Interviewer: The target is divalent cation tolerance protein, with this sequence: MLRDDDVVLIVSNAPDTAIARQIAQGLVGQGLAACVNLGAPIVSVYRWQGAVEQAEEIPLTIKTTRGAQEAVVQALGRLHPYEVPEIIVLPVTGGLTAYLDWVREQTRQPASD

The starting nanobody, numbered sequentially along its chain, is: QVQLQESGGGLVQPGGSLRLSCAASGFTLSDYDMSWVRQAPGEGREWVSYILNKSDYTYYADSVKGRFTIARDNVKNTLYLLMDSLKSDDTAVYYCARVRTGIRPSLFDEGYDVWGQGTQVTVSS

Here is the predicted structure of the unmutated complex.
Amino acid sequence: MLRDDDVVLIVSNAPDTAIARQIAQGLVGQGLAACVNLGAPIVSVYRWQGAVEQAEEIPLTIKTTRGAQEAVVQALGRLHPYEVPEIIVLPVTGGLTAYLDWVREQTRQPASD
Amino acid sequence: QVQLQESGGGLVQPGGSLRLSCAASGFTLSDYDMSWVRQAPGEGREWVSYILNKSDYTYYADSVKGRFTIARDNVKNTLYLLMDSLKSDDTAVYYCARVRTGIRPSLFDEGYDVWGQGTQVTVSS
Repeated sequence: MLRDDDVVLIVSNAPDTAIARQIAQGLVGQGLAACVNLGAPIVSVYRWQGAVEQAEEIPLTIKTTRGAQEAVVQALGRLHPYEVPEIIVLPVTGGLTAYLDWVREQTRQPASD
Repeated sequence: QVQLQESGGGLVQPGGSLRLSCAASGFTLSDYDMSWVRQAPGEGREWVSYILNKSDYTYYADSVKGRFTIARDNVKNTLYLLMDSLKSDDTAVYYCARVRTGIRPSLFDEGYDVWGQGTQVTVSS
């Protein structure tokens, strides 16, 4: 049973720590995410236009709820420097109740101007 | 031919302001993400600011955030960097650069396919 207050993780990557931090601050500041973790740099290997390429990236792990999920995805689409940013949603099937409740509280969406 | 030309650099006292301009020719500026990159004496190039073509969102390196503003005038086909509260650490040659088209743009030198010739900014007390 999927509910709007179910907690989800959204994973994405950014090309630089400063860009990643500014994305994270925007999401948390707008109440779209309770927390965003910035990871250590990673190397991503992928195929693009017939060639295998690689890039250094900064991982983002975004803690939010299903009720805020679409707003997060739309915000990342507008904010992200990549043409097709990695934006993948993972369900959270359990965890510390107090922490999950905190995520729900931080991501309740009022109407925004 | 595709060209970027910076101007507006100069000598300024700490706390002062400058506006850099970057005139684009041979391509439409708004079709590309654009960056300002700087190089201080004896240093590698440092990414300063980025503007997205798709949404006009802007990003800044931590060293300049809150002091510098990137802007784009699509009618004049010109990119700007408005620099306030300048510090001696801002002394550098400033380049505008066109971000290479690709699925994961890089902020390193290889991520840019057109560079300007640079304009010198000197902040001295």

Designer: The structures and binding outcomes we discuss are all computed predictions, not experimental measurements.

Interviewer: The first design is R104P. In the binder's CDR3, Arg104 lies against target Tyr46, Ala55 and Tyr82 and forms a salt bridge with Glu57. What does proline do there?

Designer: It comes out far behind the starting design in the prediction, with no reliable placement on the target. Proline removes both the positive charge and the long side chain, and it restricts the backbone. Any of these could account for the loss.

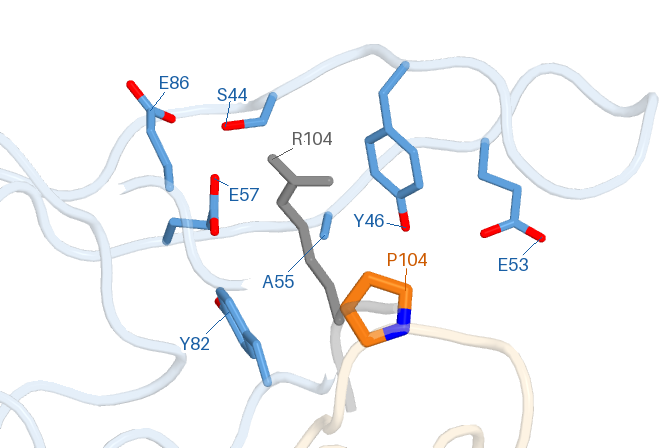
R104P is overlaid on the earlier pose, with the old side chain gray, the new one orange, and target residues including Tyr46, Glu57 and Tyr82 blue. Each close-up shows one of several predicted models, with close polar atoms joined by dashes; the text counts only contacts that most of the models share.

Interviewer: In the same loop, Leu107 rests against target Asp16 and Ile19. How does L107R fare?

Designer: That design falls behind the start, and its predicted position is uncertain. Arginine could in principle pair with target Asp16, but the result suggests that a nonpolar side chain beside Ile19 is worth more.

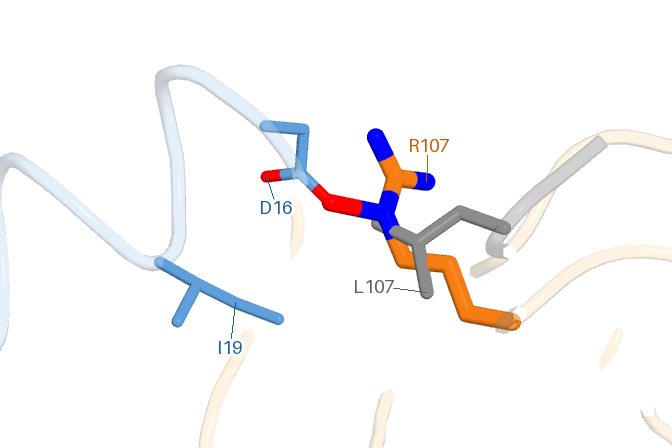
L107R is shown beside target Asp16 and Ile19.

Interviewer: Tyr59, in the binder's CDR2, contacts target Ile19, Gln22 and Ile23 and hydrogen-bonds to the backbone of Leu79. What about Y59L?

Designer: The prediction puts it far behind, without a dependable bound structure. Leucine is hydrophobic, but it has neither the ring nor the hydroxyl. It probably cannot cover the target's Ile19 helix as tyrosine does, and it cannot make the hydrogen bond.

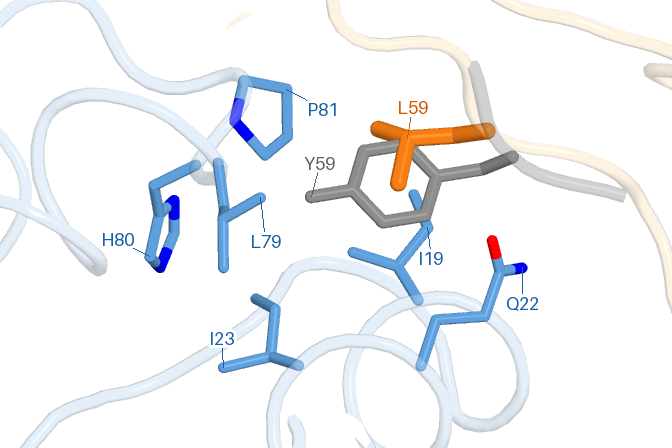
Y59L appears with target Ile19, Gln22, Ile23 and Leu79.

Interviewer: R104L puts leucine where the binder's arginine meets target Tyr46, Ala55, Tyr82 and Glu57. What happens?

Designer: It trails the start by a wide margin, and the prediction settles on no clear pose. Leucine offers nonpolar surface without proline's backbone restriction, so the missing charge or reach now looks the likelier problem.

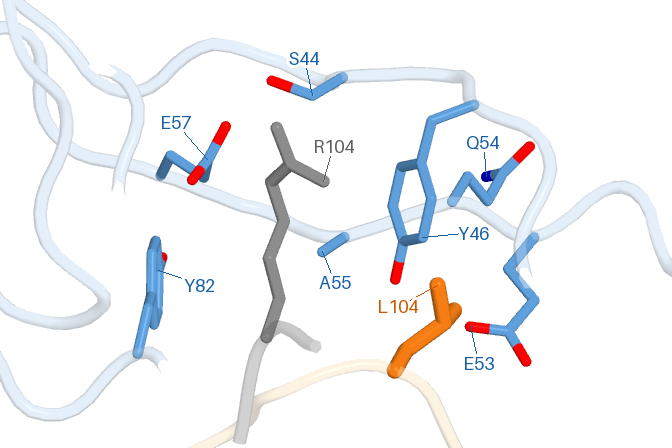
R104L is laid onto the earlier pose near target Tyr46, Ala55, Glu57 and Tyr82.

Interviewer: The binder's Lys54, in CDR2, hydrogen-bonds to the target backbone at Gly77, His80 and Tyr82. Where does K54V land?

Designer: Far behind in the prediction, with no trustworthy arrangement of the chains. A target helix ends here, and such ends tend to expose carbonyl oxygens that suit a positive amino group. Valine's side chain is short and cannot donate a hydrogen bond, which plausibly explains the drop.

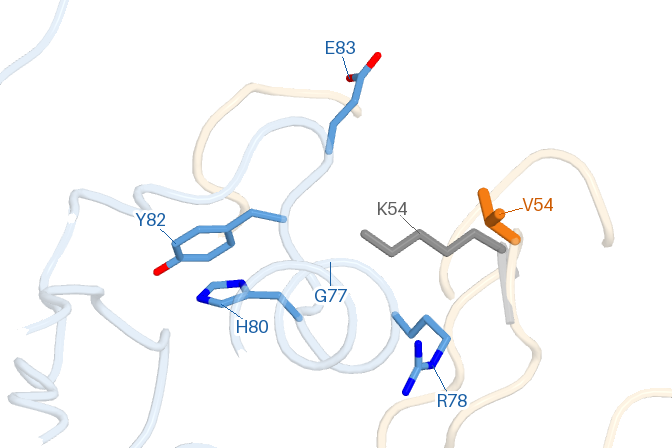
K54V is shown with target Gly77, His80 and Tyr82.

Interviewer: In CDR3, Ile103 sits against target Tyr46, Trp48 and Val84. What does I103R change?

Designer: It comes out about level, so the start remains the running best. The modelled arginine touches target Trp48 and Val84 but not Tyr46, while the binder's Pro105 gains contact with target Pro81. Arginine's hydrocarbon stem may stand in for much of the isoleucine.

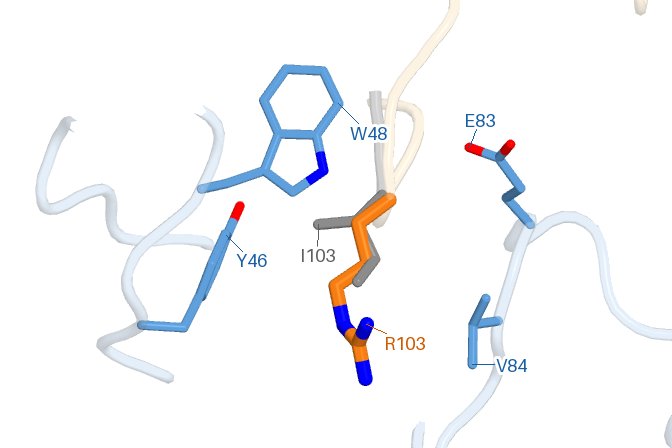
I103R appears beside target Tyr46, Trp48 and Val84.

Interviewer: Ser55 in CDR2 makes a hydrogen bond to the backbone of target Arg78. And S55G?

Designer: The prediction places it behind the running best and leaves its pose unresolved. Glycine has no hydroxyl and makes the loop more flexible, and either change could be the cost.

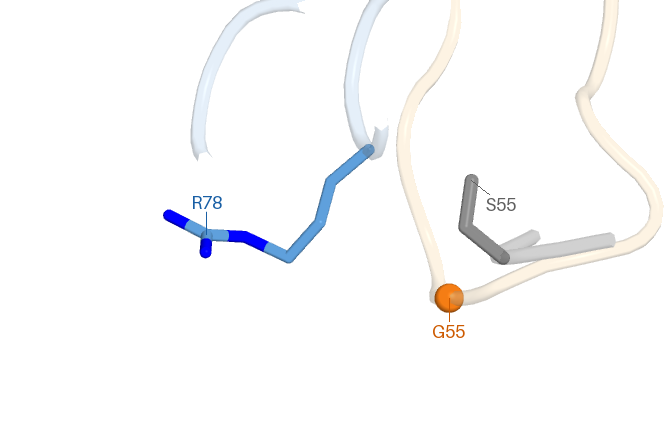
S55G is shown next to target Arg78.

Interviewer: Nearby in the binder, Tyr57 leans on target Leu79. How does Y57T compare?

Designer: The two are roughly even in the prediction, and tyrosine stays. Threonine only grazes target Arg78 and Leu79. Since so much side chain can go with little effect, this ring seems to contribute little.

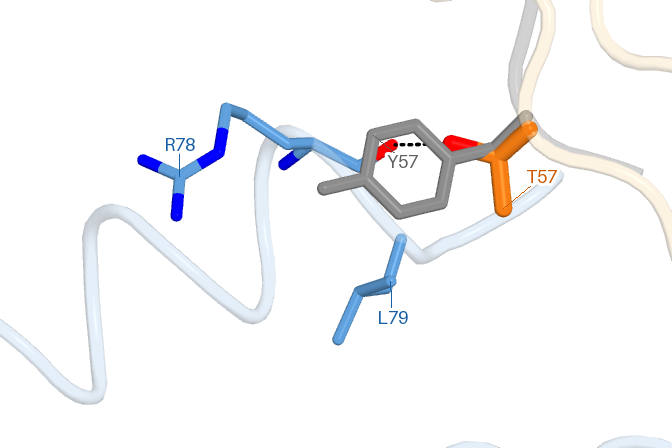
Y57T appears with target Arg78 and Leu79.

Interviewer: S55R replaces the binder serine that bonds to the backbone of target Arg78. What is the result?

Designer: It comes out behind, and its placement is too uncertain to read contacts from. Arginine may crowd the site or be repelled by target Arg78. Taken with the glycine result, this suggests a preference for a small hydrogen-bonding side chain.

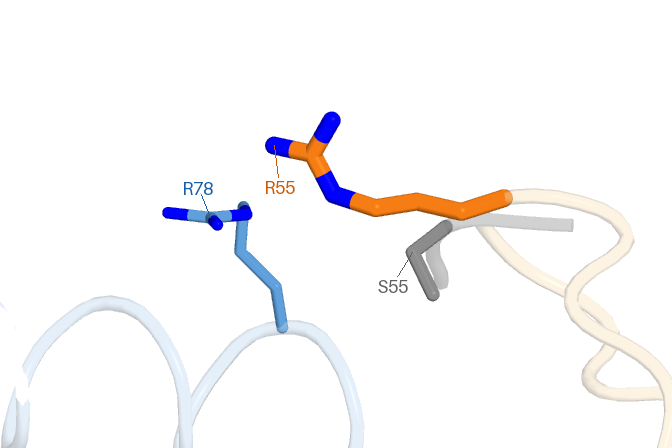
S55R is drawn alongside target Arg78.

Interviewer: What of Y59T, at the binder tyrosine that spans target Ile19, Gln22, Ile23 and the Leu79 backbone?

Designer: That design drops far behind in the prediction, with no convincing bound arrangement. Threonine has a hydroxyl, but holds it much closer to the backbone. It probably can neither reach the same partner nor fill the space the ring leaves.

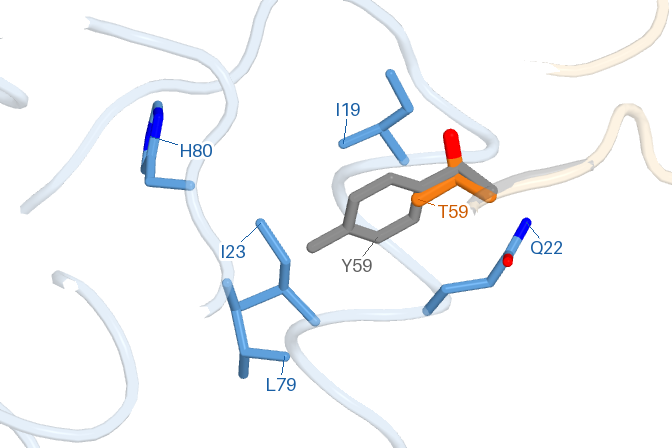
Y59T is superimposed on the earlier pose by target Ile19, Gln22, Ile23 and Leu79.

Interviewer: The binder's Arg104 touches target Tyr46 and Tyr82 as well as pairing with Glu57. How does an aromatic residue do, in R104Y?

Designer: It ends up far behind the running best, and no pose is predicted with confidence. Size and possible ring contacts apparently do not replace arginine, which points toward the charge pairing with target Glu57.

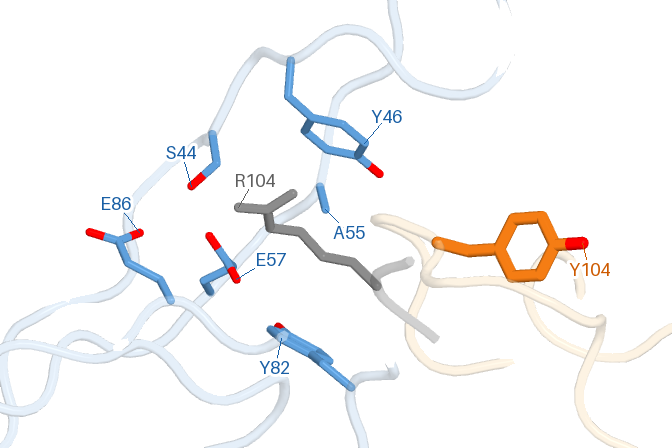
R104Y is laid onto the earlier pose among target Tyr46, Glu57 and Tyr82.

Interviewer: Phe108 in CDR3 only brushes target Glu56. What does F108K give?

Designer: It comes out ahead in the prediction and becomes the running best. The binder's new Lys108 forms a salt bridge with target Glu56. The likely gain is that a ring with little to offer a carboxylate gives way to a complementary charge.

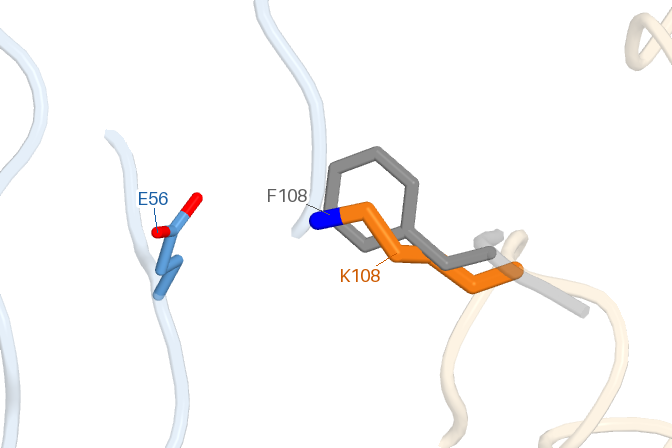
F108K is shown with target Glu56.

Interviewer: With Lys108 carried forward, I103F changes the binder isoleucine that contacts target Tyr46, Trp48 and Val84. How does it do?

Designer: The prediction moves it ahead, so Phe103 is kept too. It lies against target Tyr46 and Trp48 and gives up Val84. The binder's Arg104 also gains a hydrogen bond to the target's Val84 backbone and loses its packing against Glu57, though the salt bridge remains. A ring plausibly suits this aromatic patch, but the neighbor's changed contacts may contribute.

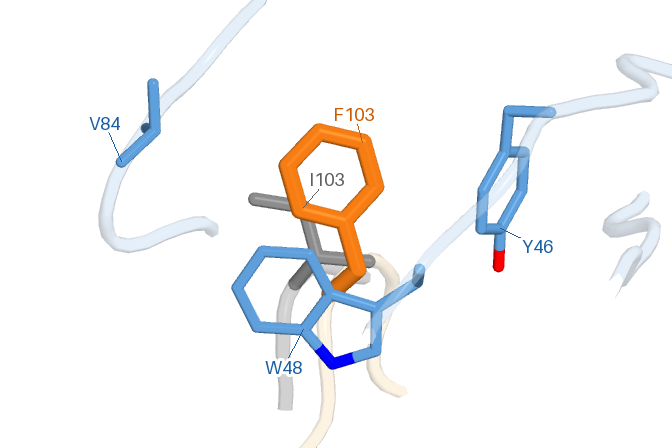
I103F appears beside target Tyr46, Trp48 and Val84.

Interviewer: So the binder's Arg104 now touches target Tyr46, Ala55 and Tyr82, pairs with Glu57 and bonds to the Val84 backbone. What happens with R104I?

Designer: It falls a long way behind the running best, with no reliable predicted complex. Isoleucine's short, branched side chain can make neither polar interaction. That fits the other uncharged replacements at this position.

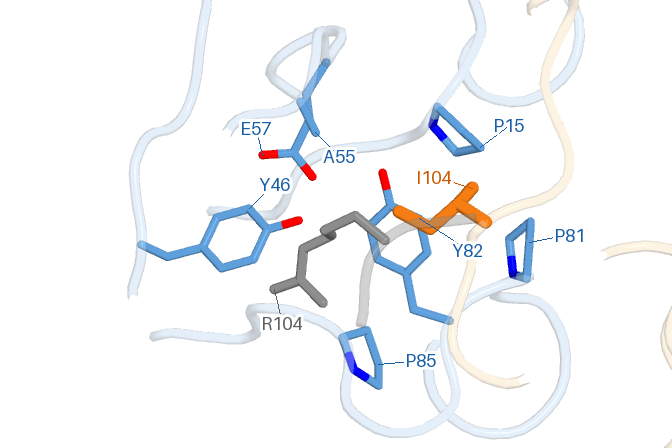
R104I is overlaid on the earlier pose near target Tyr46, Ala55, Glu57 and Tyr82.

Interviewer: And R104K, replacing that same arginine with those same contacts?

Designer: Lysine comes out ahead in the prediction and joins the running best. It keeps the salt bridge to target Glu57 and lies against Tyr46, Ala55, Tyr82 and Glu57 itself, although the Val84 hydrogen bond is gone. The site seems to need a positive charge on a long, flexible stem, and lysine's smaller tip may fit more easily.

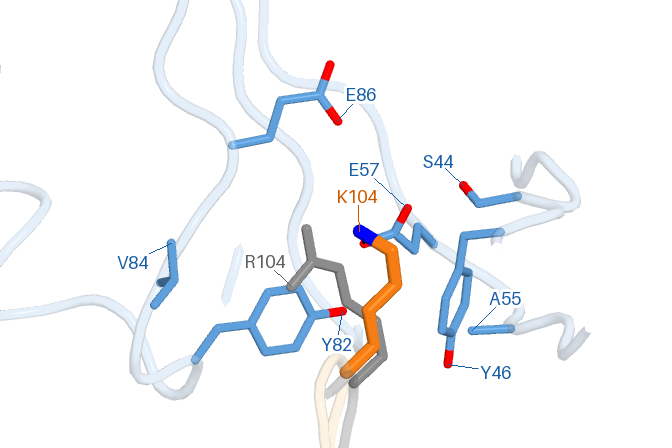
R104K is shown among target Tyr46, Ala55, Glu57, Tyr82 and Val84.

Interviewer: Thr58 in CDR2 makes only glancing contact with target Gln22. What does T58S do?

Designer: The prediction is essentially unchanged, and threonine stays. Serine touches target Gln22 just as lightly, so the lost methyl group appears to matter little.

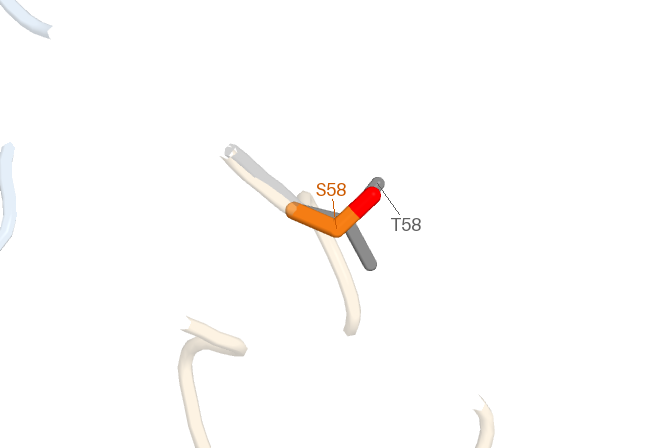
T58S is shown with no target residue close enough to draw.

Interviewer: In the running best, the binder's Leu107 contacts target Pro15, Asp16 and Ile19. How about L107N?

Designer: Far behind, and the prediction cannot place it securely. Asparagine is close to leucine in size but polar. Together with the arginine result, that suggests this position depends on hydrophobic contact.

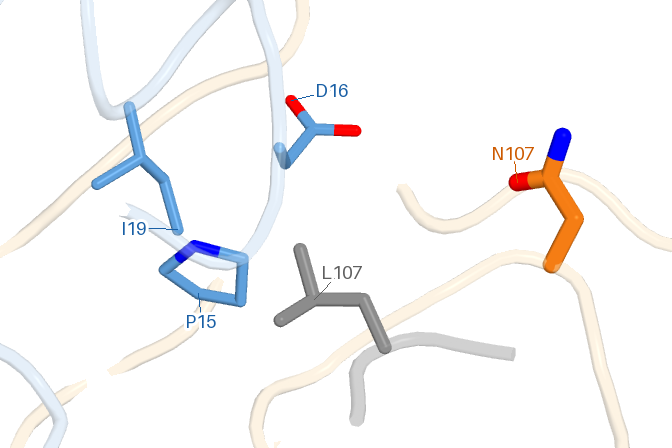
L107N is laid onto the earlier pose beside target Pro15, Asp16 and Ile19.

Interviewer: Y59F removes just the hydroxyl from the binder's Tyr59, which sits against target Ile19, Gln22, Ile23 and Leu79 and bonds to the Leu79 backbone. Where does it come out?

Designer: Behind in the prediction, so tyrosine stays. Phenylalanine keeps that packing and adds target Pro81, and the binder's Leu52 picks up target His80, but the hydrogen bond is lost. That bond seems to outweigh the added contacts. The larger losses with leucine and threonine, though on the starting design, suggest the ring matters as well.

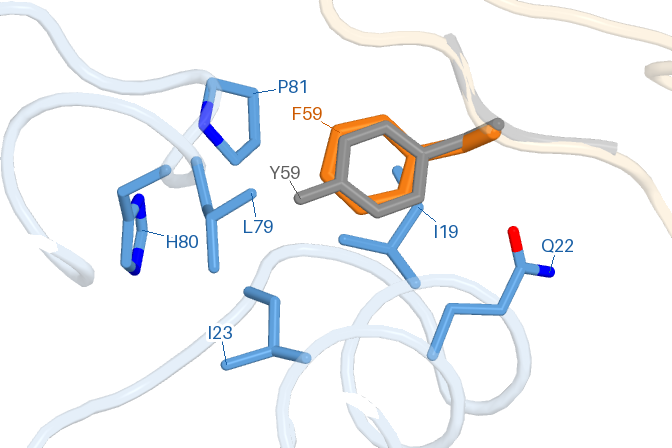
Y59F appears with target Ile19, Gln22, Ile23, Leu79 and Pro81.

Interviewer: Pro105 in CDR3 rests on target Tyr82. What is the outcome for P105V?

Designer: It pulls ahead in the prediction and is kept. Valine contacts target Pro81 as well as Tyr82, while the binder's Leu107 loses touch with target Pro15. The branched side chain may cover this target loop better, though releasing proline's backbone constraint could also help.

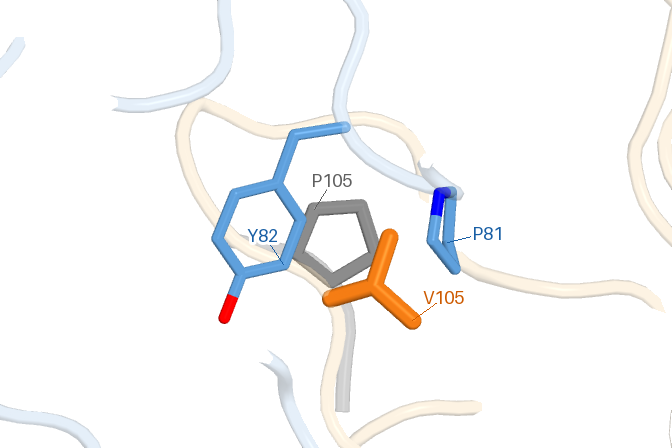
P105V is shown beside target Pro81 and Tyr82.

Interviewer: Which design is best overall?

Designer: The one carrying I103F/R104K/P105V/F108K, all in CDR3. It comes out far ahead of the start in the prediction, with a confidently modelled interface. Its sequence is: QVQLQESGGGLVQPGGSLRLSCAASGFTLSDYDMSWVRQAPGEGREWVSYILNKSDYTYYADSVKGRFTIARDNVKNTLYLLMDSLKSDDTAVYYCARVRTGFKVSLKDEGYDVWGQGTQVTVSS

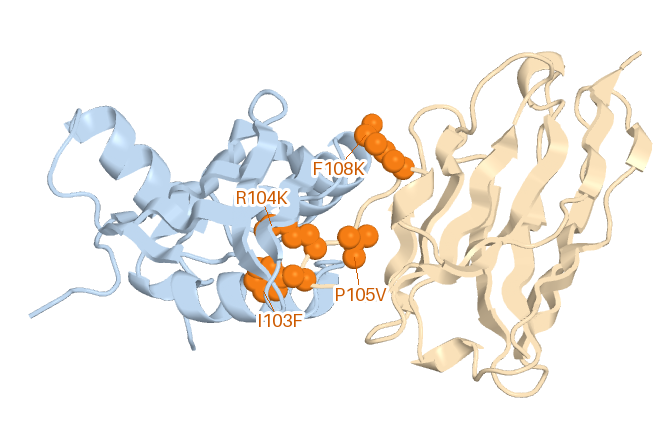
The whole final complex shows the target in pale blue and the binder in pale orange, with the I103F/R104K/P105V/F108K side chains as orange spheres.

Interviewer: What does this target want from a binder?

Designer: In CDR3, the predictions favor positive charges facing the target's acidic strand, with binder Lys104 at target Glu57 and binder Lys108 at target Glu56. Around them, they favor an aromatic ring at binder position 103 against target Tyr46 and Trp48, valine at 105 over target Pro81 and Tyr82, and hydrophobic leucine at 107.

In CDR2, they favor side chains that hydrogen-bond to the target backbone between Gly77 and Tyr82. Those are the binder's long Lys54, small Ser55 and Tyr59, whose ring also covers the target's Ile19 helix. Binder positions 57 and 58 tolerate the smaller residues tried. The framework adds modelled contacts, such as Asp62 with target Arg21, but no mutation tests their importance.

The binder changes to avoid, by these predictions, are removing the charge at 104, putting valine at 54, giving up the ring or hydroxyl at 59, placing a polar or charged residue at 107, and swapping Ser55 for glycine or arginine.